# Fitting a nanobody to a tRNA methyltransferase

The surface this nanobody covers is a patch of β-strands, flanked by loops and helices, on tRNA (adenine22-N1)-methyltransferase from Salinicoccus. It mixes hydrophobic side chains, charged groups and exposed backbone.

Target sequence: MIDERLKYAADHIKGDNLADIGSDHAYLPIYAVREGLIKSAICGEVVPGPYEATVKNISTYGYGDRIEARLGDGLKILTPDDELDTITICGMGGPLIASILRDGFDNVRDFPRLVLQANNYTHPLRKAVSELNYSIVHEKVLKLGKHYYEIIVCDHGESREMLTEKELHFGPVNLERREEAFLMKVRWEYEHQKRIFDNIDGDKNTDKRNEIKSKIKLLEEVLEDED

Starting nanobody: QVQLVESGGGLVQAGGSLRLSCAASGSISSFVMIGWYRQAPGKQRELVAVINSNGDTYYADSVEGRSTISSDNAKNTVYLQLSSLKPEDTAVYYCNAKKPRSRRGPPSEEYWGQGTQVTVSS

Predicted complex (target, then binder):
């Protein structure tokens, strides 16, 4: 029904009322209702085919009285009449999650918890939640097969501390906890950037070469801070 | 409560066009989704087109490129323009709307019209 990364995201859902963006058959909301984690959910889909499949799946599982599908782009499925405790946005790249947050947060009331599961490129995601005055309260890197997935849990707070570039790239909680999967992801990124650097013509690509060199230095710093 | 009244159905030759109207008894700006479903004889009711509260439109694959949904908020009316009609488009067409319940969670209040028959002859 749902995999390890979505189960991990579900464990961080807060309260009774969920919105799940890009829900894909409503598997996460169905799991959450079945496990007693929530009472009700709104599921967002942007494409009619996936939307109809989601409506059918909700009906097949018998949750039509608690789970509702809507067609719309990201958070624009929501209205001021919707009361929500948590929003989940899962299975997307970080830039897409960031744009969903920036473009639609005006439709959101009462600053629900954000549980975000990014497939890659989390820097713009962390920047977007920071701009919305959310603080990152938990992070996790999961290695599943050959892929690394990030889960970022955010609560609205009064802190307006800017995240450093290091924290935007790697995650403030990830940097503090230094869990094995996180460090494996950093080492994988380091090896990739070293390969690019070794193959680039320094005389013709000075700006790109310096950019990569700076990134390599940051990756080395993270790897050298081992517990 | 909200009432939805469809009009504009009828008999049309293949290749022709029709415009269906759905008049609502209340403000359509209060709906999170409003649109059209259809049910052919012996088949399940299926989505045709939706317009949401942001004005964005969505179409089923079977009618994409041949249909346009639009709204007139001043008249509280939603239109479905169907063109290049095929015998397979023969169905009862229903207006459907979802209105969020204030200070309550899902599901939204759902409203259906009585339907209007569209018959496409060859």
């Amino acid at each position: 029904m749902i995999d390890e990364r979505l189960k991990y995201a579900a464990d961080h859902i807060k309260g009774d009322n969920l919105a799940d963006i890009g829900s894909d058959h409503a598997y996460l909301p169905i799991y959450a209702v079945r496990e007693g984690l929530i009472k009700s959910a709104i599921c967002g889909e942007v494409v009619p085919g996936p939307y109809e499949a989601t409506v059918k799946n909700i009906s097949t599982y018998g949750y039509g009285d608690r789970i509702e599908a809507r067609l719309g782009d990201g958070l624009k499925i929501l209205t001021p009449d919707d009361e929500l405790d948590t929003i989940t946005i899962c299975g997307m790249g970080g830039p897409l999650i960031a744009s969903i947050l920036r473009d639609g947060f005006d439709n959101v009331r009462d600053f629900p918890r954000l549980v975000l599961q990014a497939n890659n490129y989390t820097h713009p995601l962390r920047k977007a939640v920071s701009e919305l005055n959310y603080s990152i309260v938990h992070e996790k890197v999961l290695k599943l097969g050959k892929h690394y997935y990030e889960i970022i849990v955010c609560d609205h707070g009064e802190s307006r501390e800017m995240l450093t570039e290091k924290e935007l790239h790697f995650g403030p909680v990830n940097l503090e906890r230094r869990e094995e999967a996180f460090l494996m992801k950093v080492r994988w990124e380091y090896e990739h950037q070293k390969r690019i650097f070794d193959n680039i013509d320094g005389d013709k690509n000075t700006d790109k070469r310096n950019e990569i060199k700076s990134k390599i230095k940051l990756l080395e710093e993270v790897l050298e801070d081992e517990d | 409560q909200v009432q939805l009244v469809e009009s504009g159905g009828g008999l049309v030759q293949a290749g022709g066009s029709l415009r269906l109207s759905c008049a609502a008894s209340g403000s359509i700006s209060s709906f999170v989704m409003i649109g059209w479903y259809r049910q052919a004889p012996g088949k399940q009711r299926e989505l045709v087109a939706v317009i949401n509260s942001n004005g964005d439109t969505y179409y089923a694959d079977s009618v994409e490129g041949r249909s346009t949904i639009s709204s007139d908020n001043a008249k509280n009316t939603v239109y479905l323009q169907l063109s290049s009609l095929k015998p397979e488009d023969t169905a009862v067409y229903y207006c459907n709307a979802k209105k969020p319940r204030s200070r309550r969670g899902p599901p939204s209040e759902e409203y259906w019209g009585q339907g209007t028959q569209v018959t496409v002859s060859s």

All structures and binding effects here are predictions from modelled interfaces, not measurements. Numbering is sequential along each chain, rather than by an antibody scheme. Every mutation is in the nanobody, and each variant is compared with the baseline, the best design so far.

## 1. Y58→M

Problem: In CDR2, Y58 rests against target L71 and G72. How would you characterise the predicted binding of Y58→M?

Solution: Severely impaired, and the model finds no reliable pose. Methionine is hydrophobic, but its flexible chain probably cannot replace a flat ring.

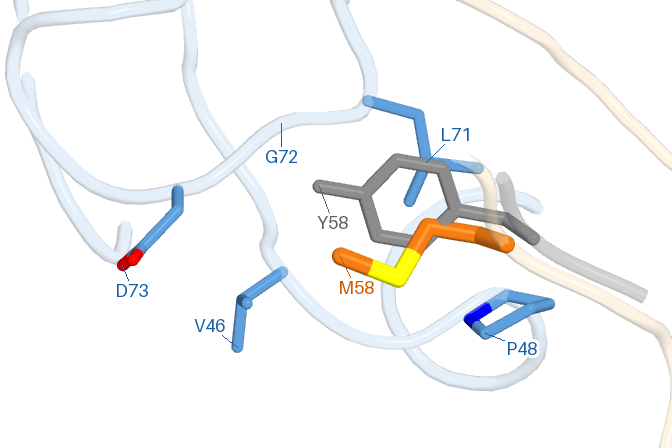
Y58→M beside target L71 and G72, with the old side chain gray, the new one orange and target residues blue. Each close-up shows one of several predicted models, with close polar atoms joined by dashes; the description keeps to bonds found in a majority of the models.

## 2. Y58→R/S108→Y

Problem: Y58 touches target L71 and G72, while S108 in CDR3 hydrogen-bonds to target E68. Should Y58→R/S108→Y be considered a predicted gain of binding?

Solution: No, it loses heavily, and its placement is uncertain. A charge beside leucine or a bulky ring replacing serine could each be responsible.

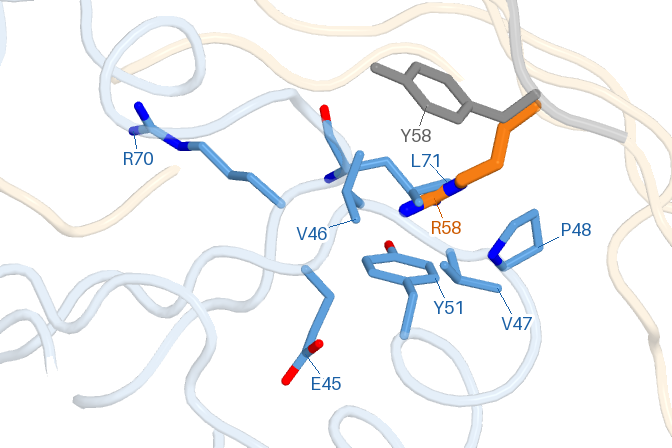
Y58→R, laid onto the earlier pose, near target P48, Y51 and L71.

## 3. N54→H

Problem: N54 in CDR2 contacts target K76 and hydrogen-bonds to its backbone. What is the predicted outcome of N54→H?

Solution: No meaningful shift. Histidine keeps both interactions and adds a hydrogen bond to target N107, while nanobody P107 loses contact with target D65. The changes may offset each other, and the baseline stays.

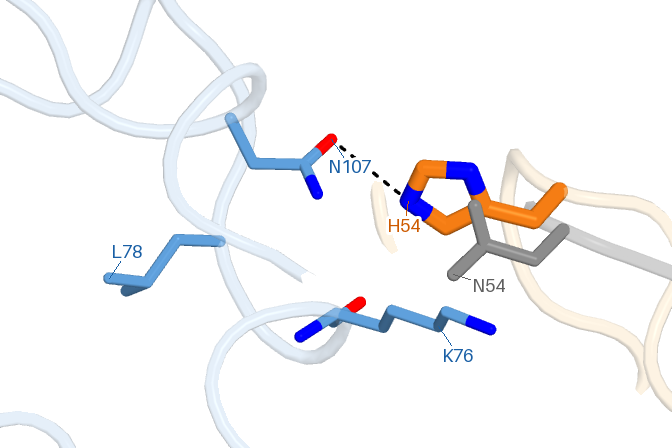
N54→H with target K76, L78 and N107.

## 4. P106→I

Problem: P106 in CDR3 lies against target strand residues S40, A41 and I42. Would P106→I be expected to bind better or worse than the baseline?

Solution: Better, so I106 is carried forward. It keeps target S40 and I42 and trades A41 for R66. Its branched side chain plausibly fits against target isoleucine and the hydrocarbon stem of arginine.

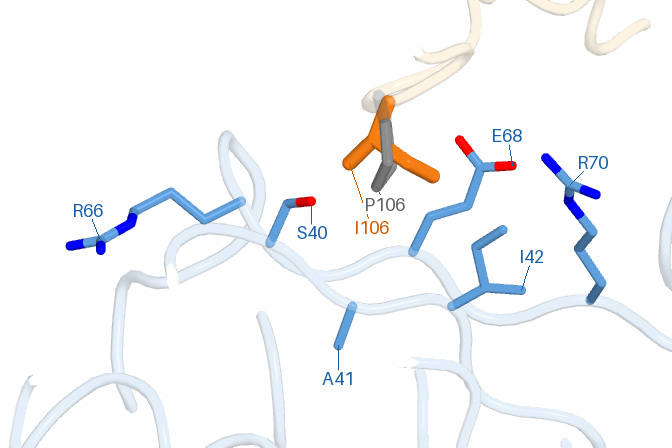
P106→I with target S40, A41, I42 and R66.

## 5. V32→D

Problem: V32 in CDR1 leans on target R70. How would you characterise the predicted binding of V32→D?

Solution: Greatly impaired, with no dependable pose. Aspartate might seem a natural partner for arginine, but valine probably provides nonpolar contact in a spot where a charge is costly to bury.

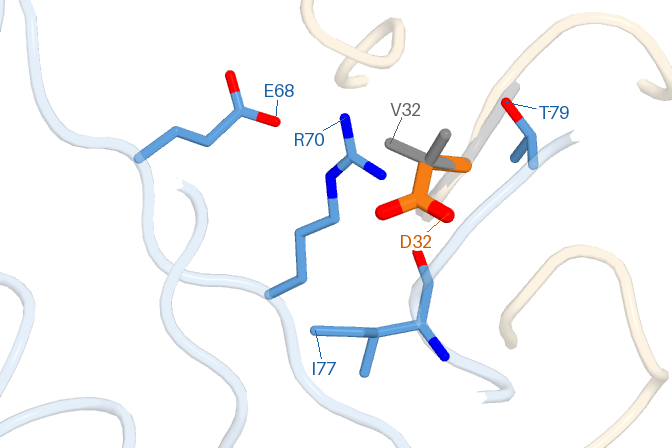
V32→D, laid onto the earlier pose, near target R70 and T79.

## 6. Y58→R/R104→F

Problem: Y58 now touches target V46, L71 and G72, and R104 in CDR3 forms a salt bridge with target E83. Is Y58→R/R104→F a predicted gain of binding?

Solution: No, it is a large loss, and the model cannot settle on a pose. The ring and the salt bridge's positive charge disappear together, so their effects cannot be separated.

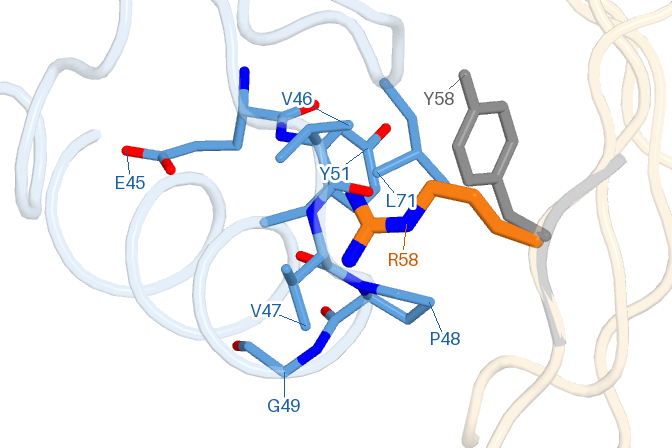
Y58→R, laid onto the earlier pose, near target V46, P48 and L71.

## 7. M33→Q

Problem: M33 in CDR1 sits against target Y51, R70 and L71. What is the predicted outcome of M33→Q?

Solution: An improvement, and Q33 joins the baseline. Glutamine keeps contact with target R70 and L71 and hydrogen-bonds to the L71 backbone, suggesting that a slender side chain with a polar tip suits this strand.

Other contacts shift too. Nanobody V32 reaches target T79, framework L47 meets target P48, and framework Y37 hydrogen-bonds to target Y51. Nanobody N54 loses its backbone hydrogen bond, and R104 its salt bridge.

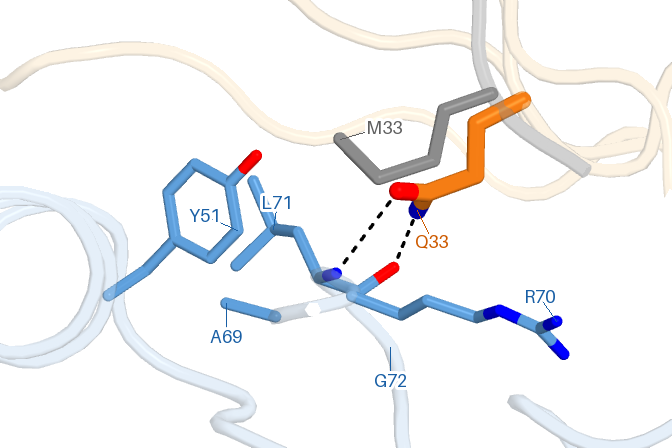
M33→Q with target Y51, R70 and L71.

## 8. Q33→Y

Problem: Q33 touches target R70 and L71 and bonds to the L71 backbone. Would Q33→Y be expected to bind better or worse?

Solution: Far worse, with no trustworthy pose. A rigid ring is probably too bulky for a space that accepts methionine and glutamine.

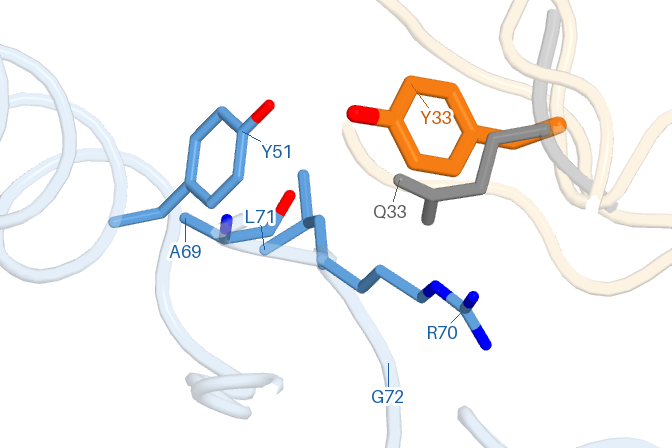
Q33→Y, laid onto the earlier pose, near target Y51, R70 and L71.

## 9. Y58→D

Problem: Besides covering target L71 and G72, Y58 now hydrogen-bonds to the backbone of target D73. How would you characterise the predicted binding of Y58→D?

Solution: Sharply impaired, and the complex is not reliably placed. Aspartate is likely too short and polar to cover this patch.

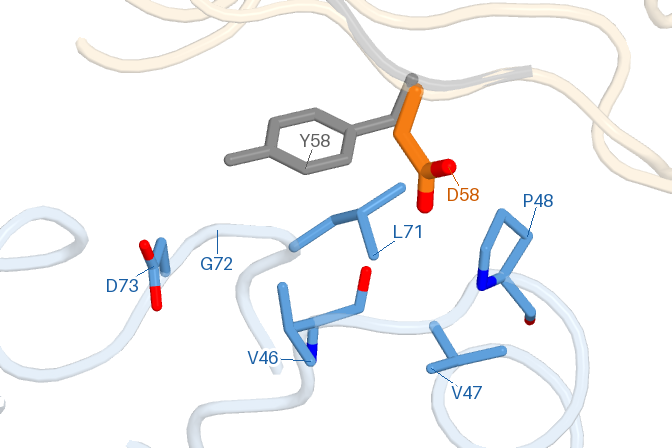
Y58→D, laid onto the earlier pose, near target L71, G72 and D73.

## 10. D56→Q

Problem: D56 in CDR2 only grazes target K76. Is D56→Q a predicted gain of binding?

Solution: No, it loses a great deal, and no convincing pose emerges. So faint a contact does not explain this. Aspartate may attract the lysine from a distance or help shape CDR2.

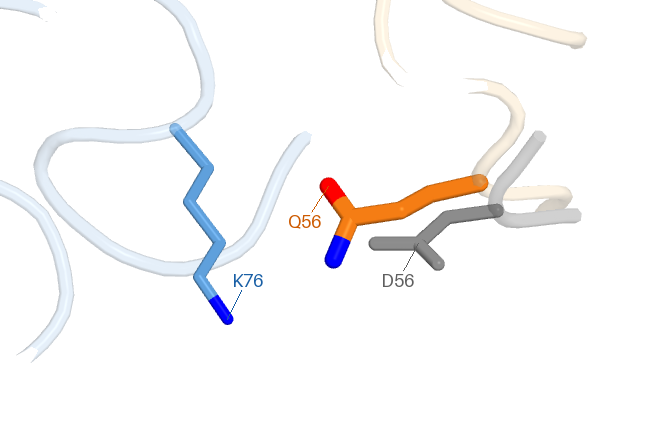
D56→Q near target K76.

## 11. Y58→G

Problem: Y58 spans target L71, G72 and the D73 backbone. What is the predicted outcome of Y58→G?

Solution: A steep reduction, with the pose left uncertain. Glycine adds neither bulk nor charge, which suggests that losing tyrosine is damaging in itself.

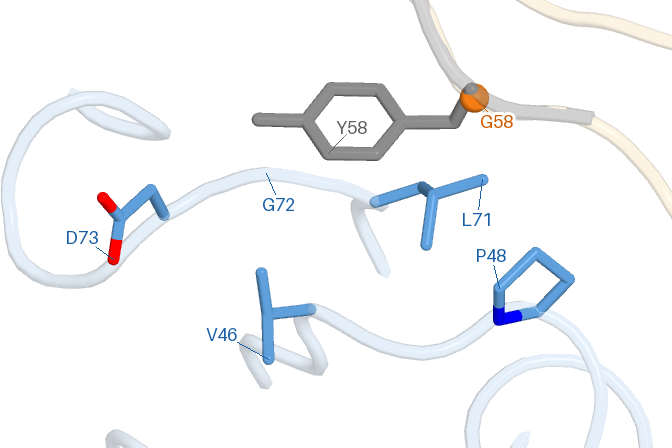
Y58→G, laid onto the earlier pose, near target L71, G72 and D73.

## 12. N54→L

Problem: In this baseline, N54 merely brushes target K76. Would N54→L be expected to bind better or worse?

Solution: Neither; about the same, so N54 stays. Leucine settles against target K76. Nanobody Q33 and Y58 gain contact with target Y51, and Y58 with target P48, while nanobody V32, Q33 and Y37 lose other contacts. With histidine also neutral, position 54 appears tolerant.

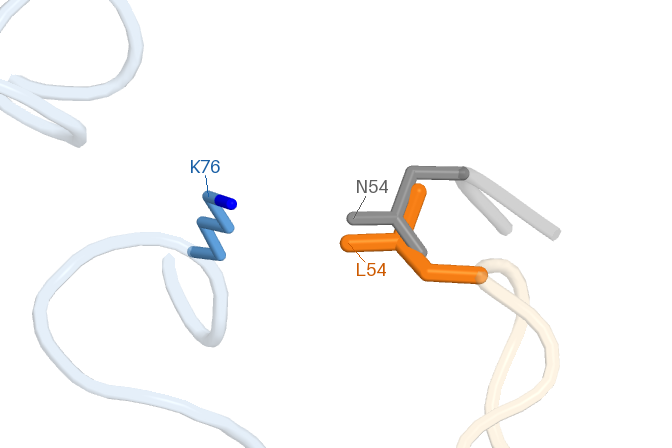
N54→L beside target K76.

## 13. P107→I

Problem: P107 in CDR3 contacts target D65, R66 and E68. How would you characterise the predicted binding of P107→I?

Solution: Improved, and I107 is kept. It touches target S40, R66, I67 and E68, while neighbouring nanobody I106 gains target E83. Isoleucine seems to reach further onto the strands, and removing proline may also let the loop adjust.

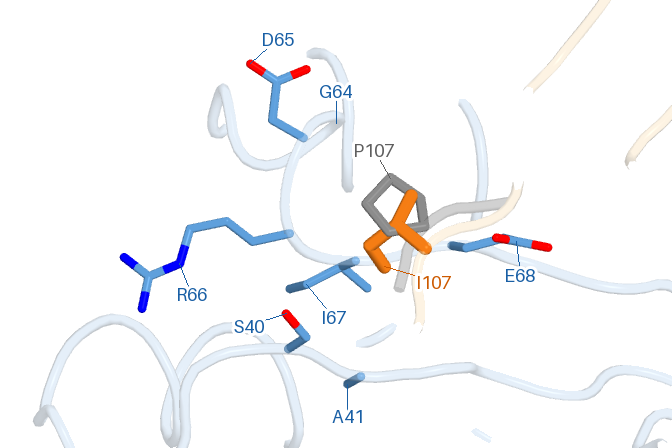
P107→I with target S40, R66, I67 and E68.

## 14. R104→G/E109→L

Problem: Neither R104 nor E109, both in CDR3, has a persistent target contact in this baseline. Is R104→G/E109→L a predicted gain of binding?

Solution: Yes, it gains, and both mutations are carried forward. Neither new residue touches the target steadily, so contacts offer no explanation. Loop shape may matter, but neither mutation can be credited alone.

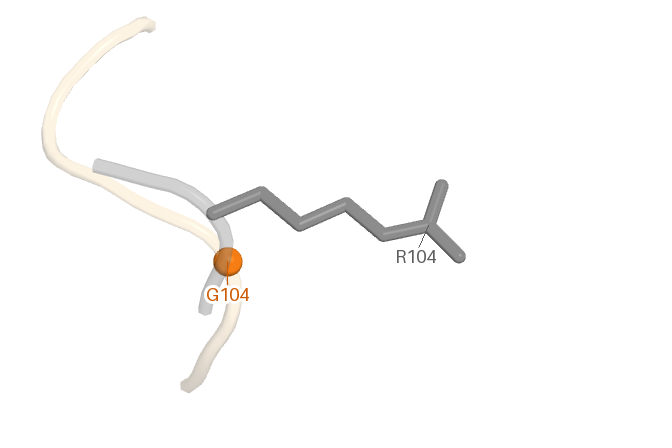
R104→G, with no target residue close enough to draw.

## 15. Y58→L

Problem: Y58 still lies over target L71 and G72 and bonds to the D73 backbone. What is the predicted outcome of Y58→L?

Solution: A large reduction. Leucine retains target L71 but loses G72 and the hydrogen bond, although nanobody I106 picks up target D82. Hydrophobicity alone apparently cannot replace tyrosine's ring and hydroxyl.

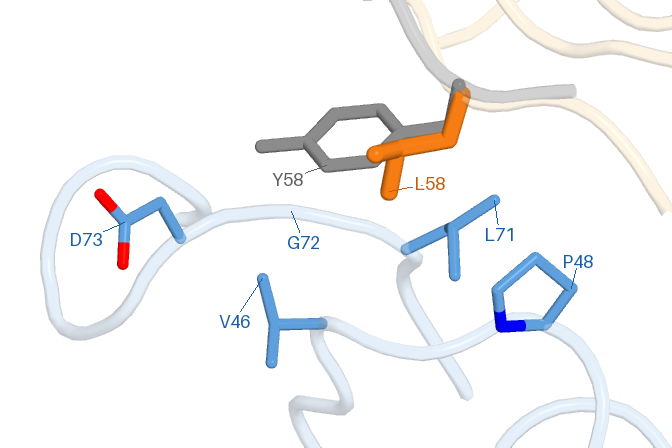
Y58→L with target L71, G72 and D73.

## 16. P100→Q

Problem: P100 in CDR3 rests against target D81. Would P100→Q be expected to bind better or worse?

Solution: About the same, so P100 stays. Glutamine hydrogen-bonds to target T79 and D82, and nanobody I107 gains target D65. However, nanobody V32 loses target T79, and S108 its bond to target R70, so gains and losses may cancel.

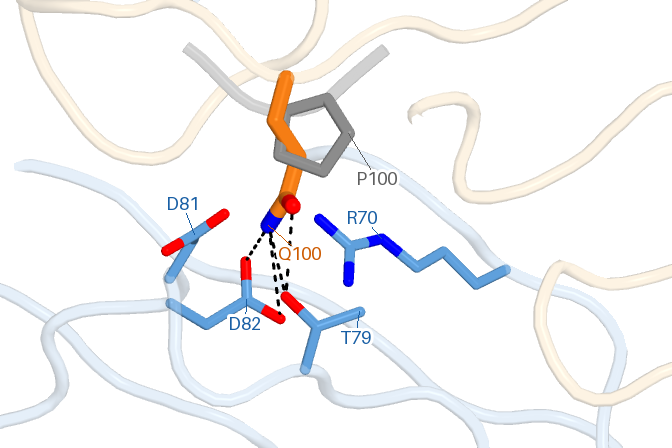
P100→Q with target T79, D81 and D82.

## What this target wants

The best design is variant 14, carrying M33→Q/R104→G/P106→I/P107→I/E109→L. It is predicted to bind far better than the starting nanobody, with a confidently modelled interface.

Final nanobody: QVQLVESGGGLVQAGGSLRLSCAASGSISSFVQIGWYRQAPGKQRELVAVINSNGDTYYADSVEGRSTISSDNAKNTVYLQLSSLKPEDTAVYYCNAKKPRSRGGIISLEYWGQGTQVTVSS

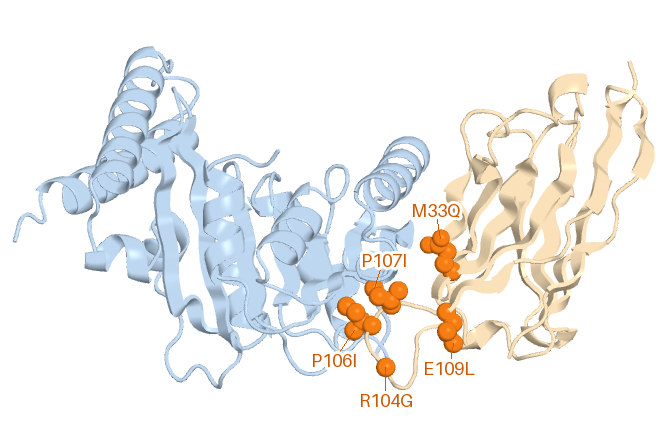
The final complex, with the target pale blue, the nanobody pale orange and the mutated side chains as orange spheres.

Around target L71, the predictions favor tyrosine at nanobody position 58, covering L71 and G72 and bonding to the D73 backbone. At 33 they favor a slender amide, which in the final model bonds to target Y51 and the L71 backbone. Small, nonpolar V32 suits target R70 and T79.

In CDR3, they favor branched hydrophobic side chains at 106 and 107, against target S40, I42, R66 and I67. G104 and L109 are favored as a pair, for unclear reasons. Nanobody L47, V50, N52, K98 and S108 also contribute contacts, but none is tested alone.

The predictions argue against nonaromatic residues at 58, aspartate at 32, a bulky ring at 33 and glutamine in place of D56. Positions 54 and 100 accept the substitutions tried, but new hydrogen bonds there bring no predicted gain.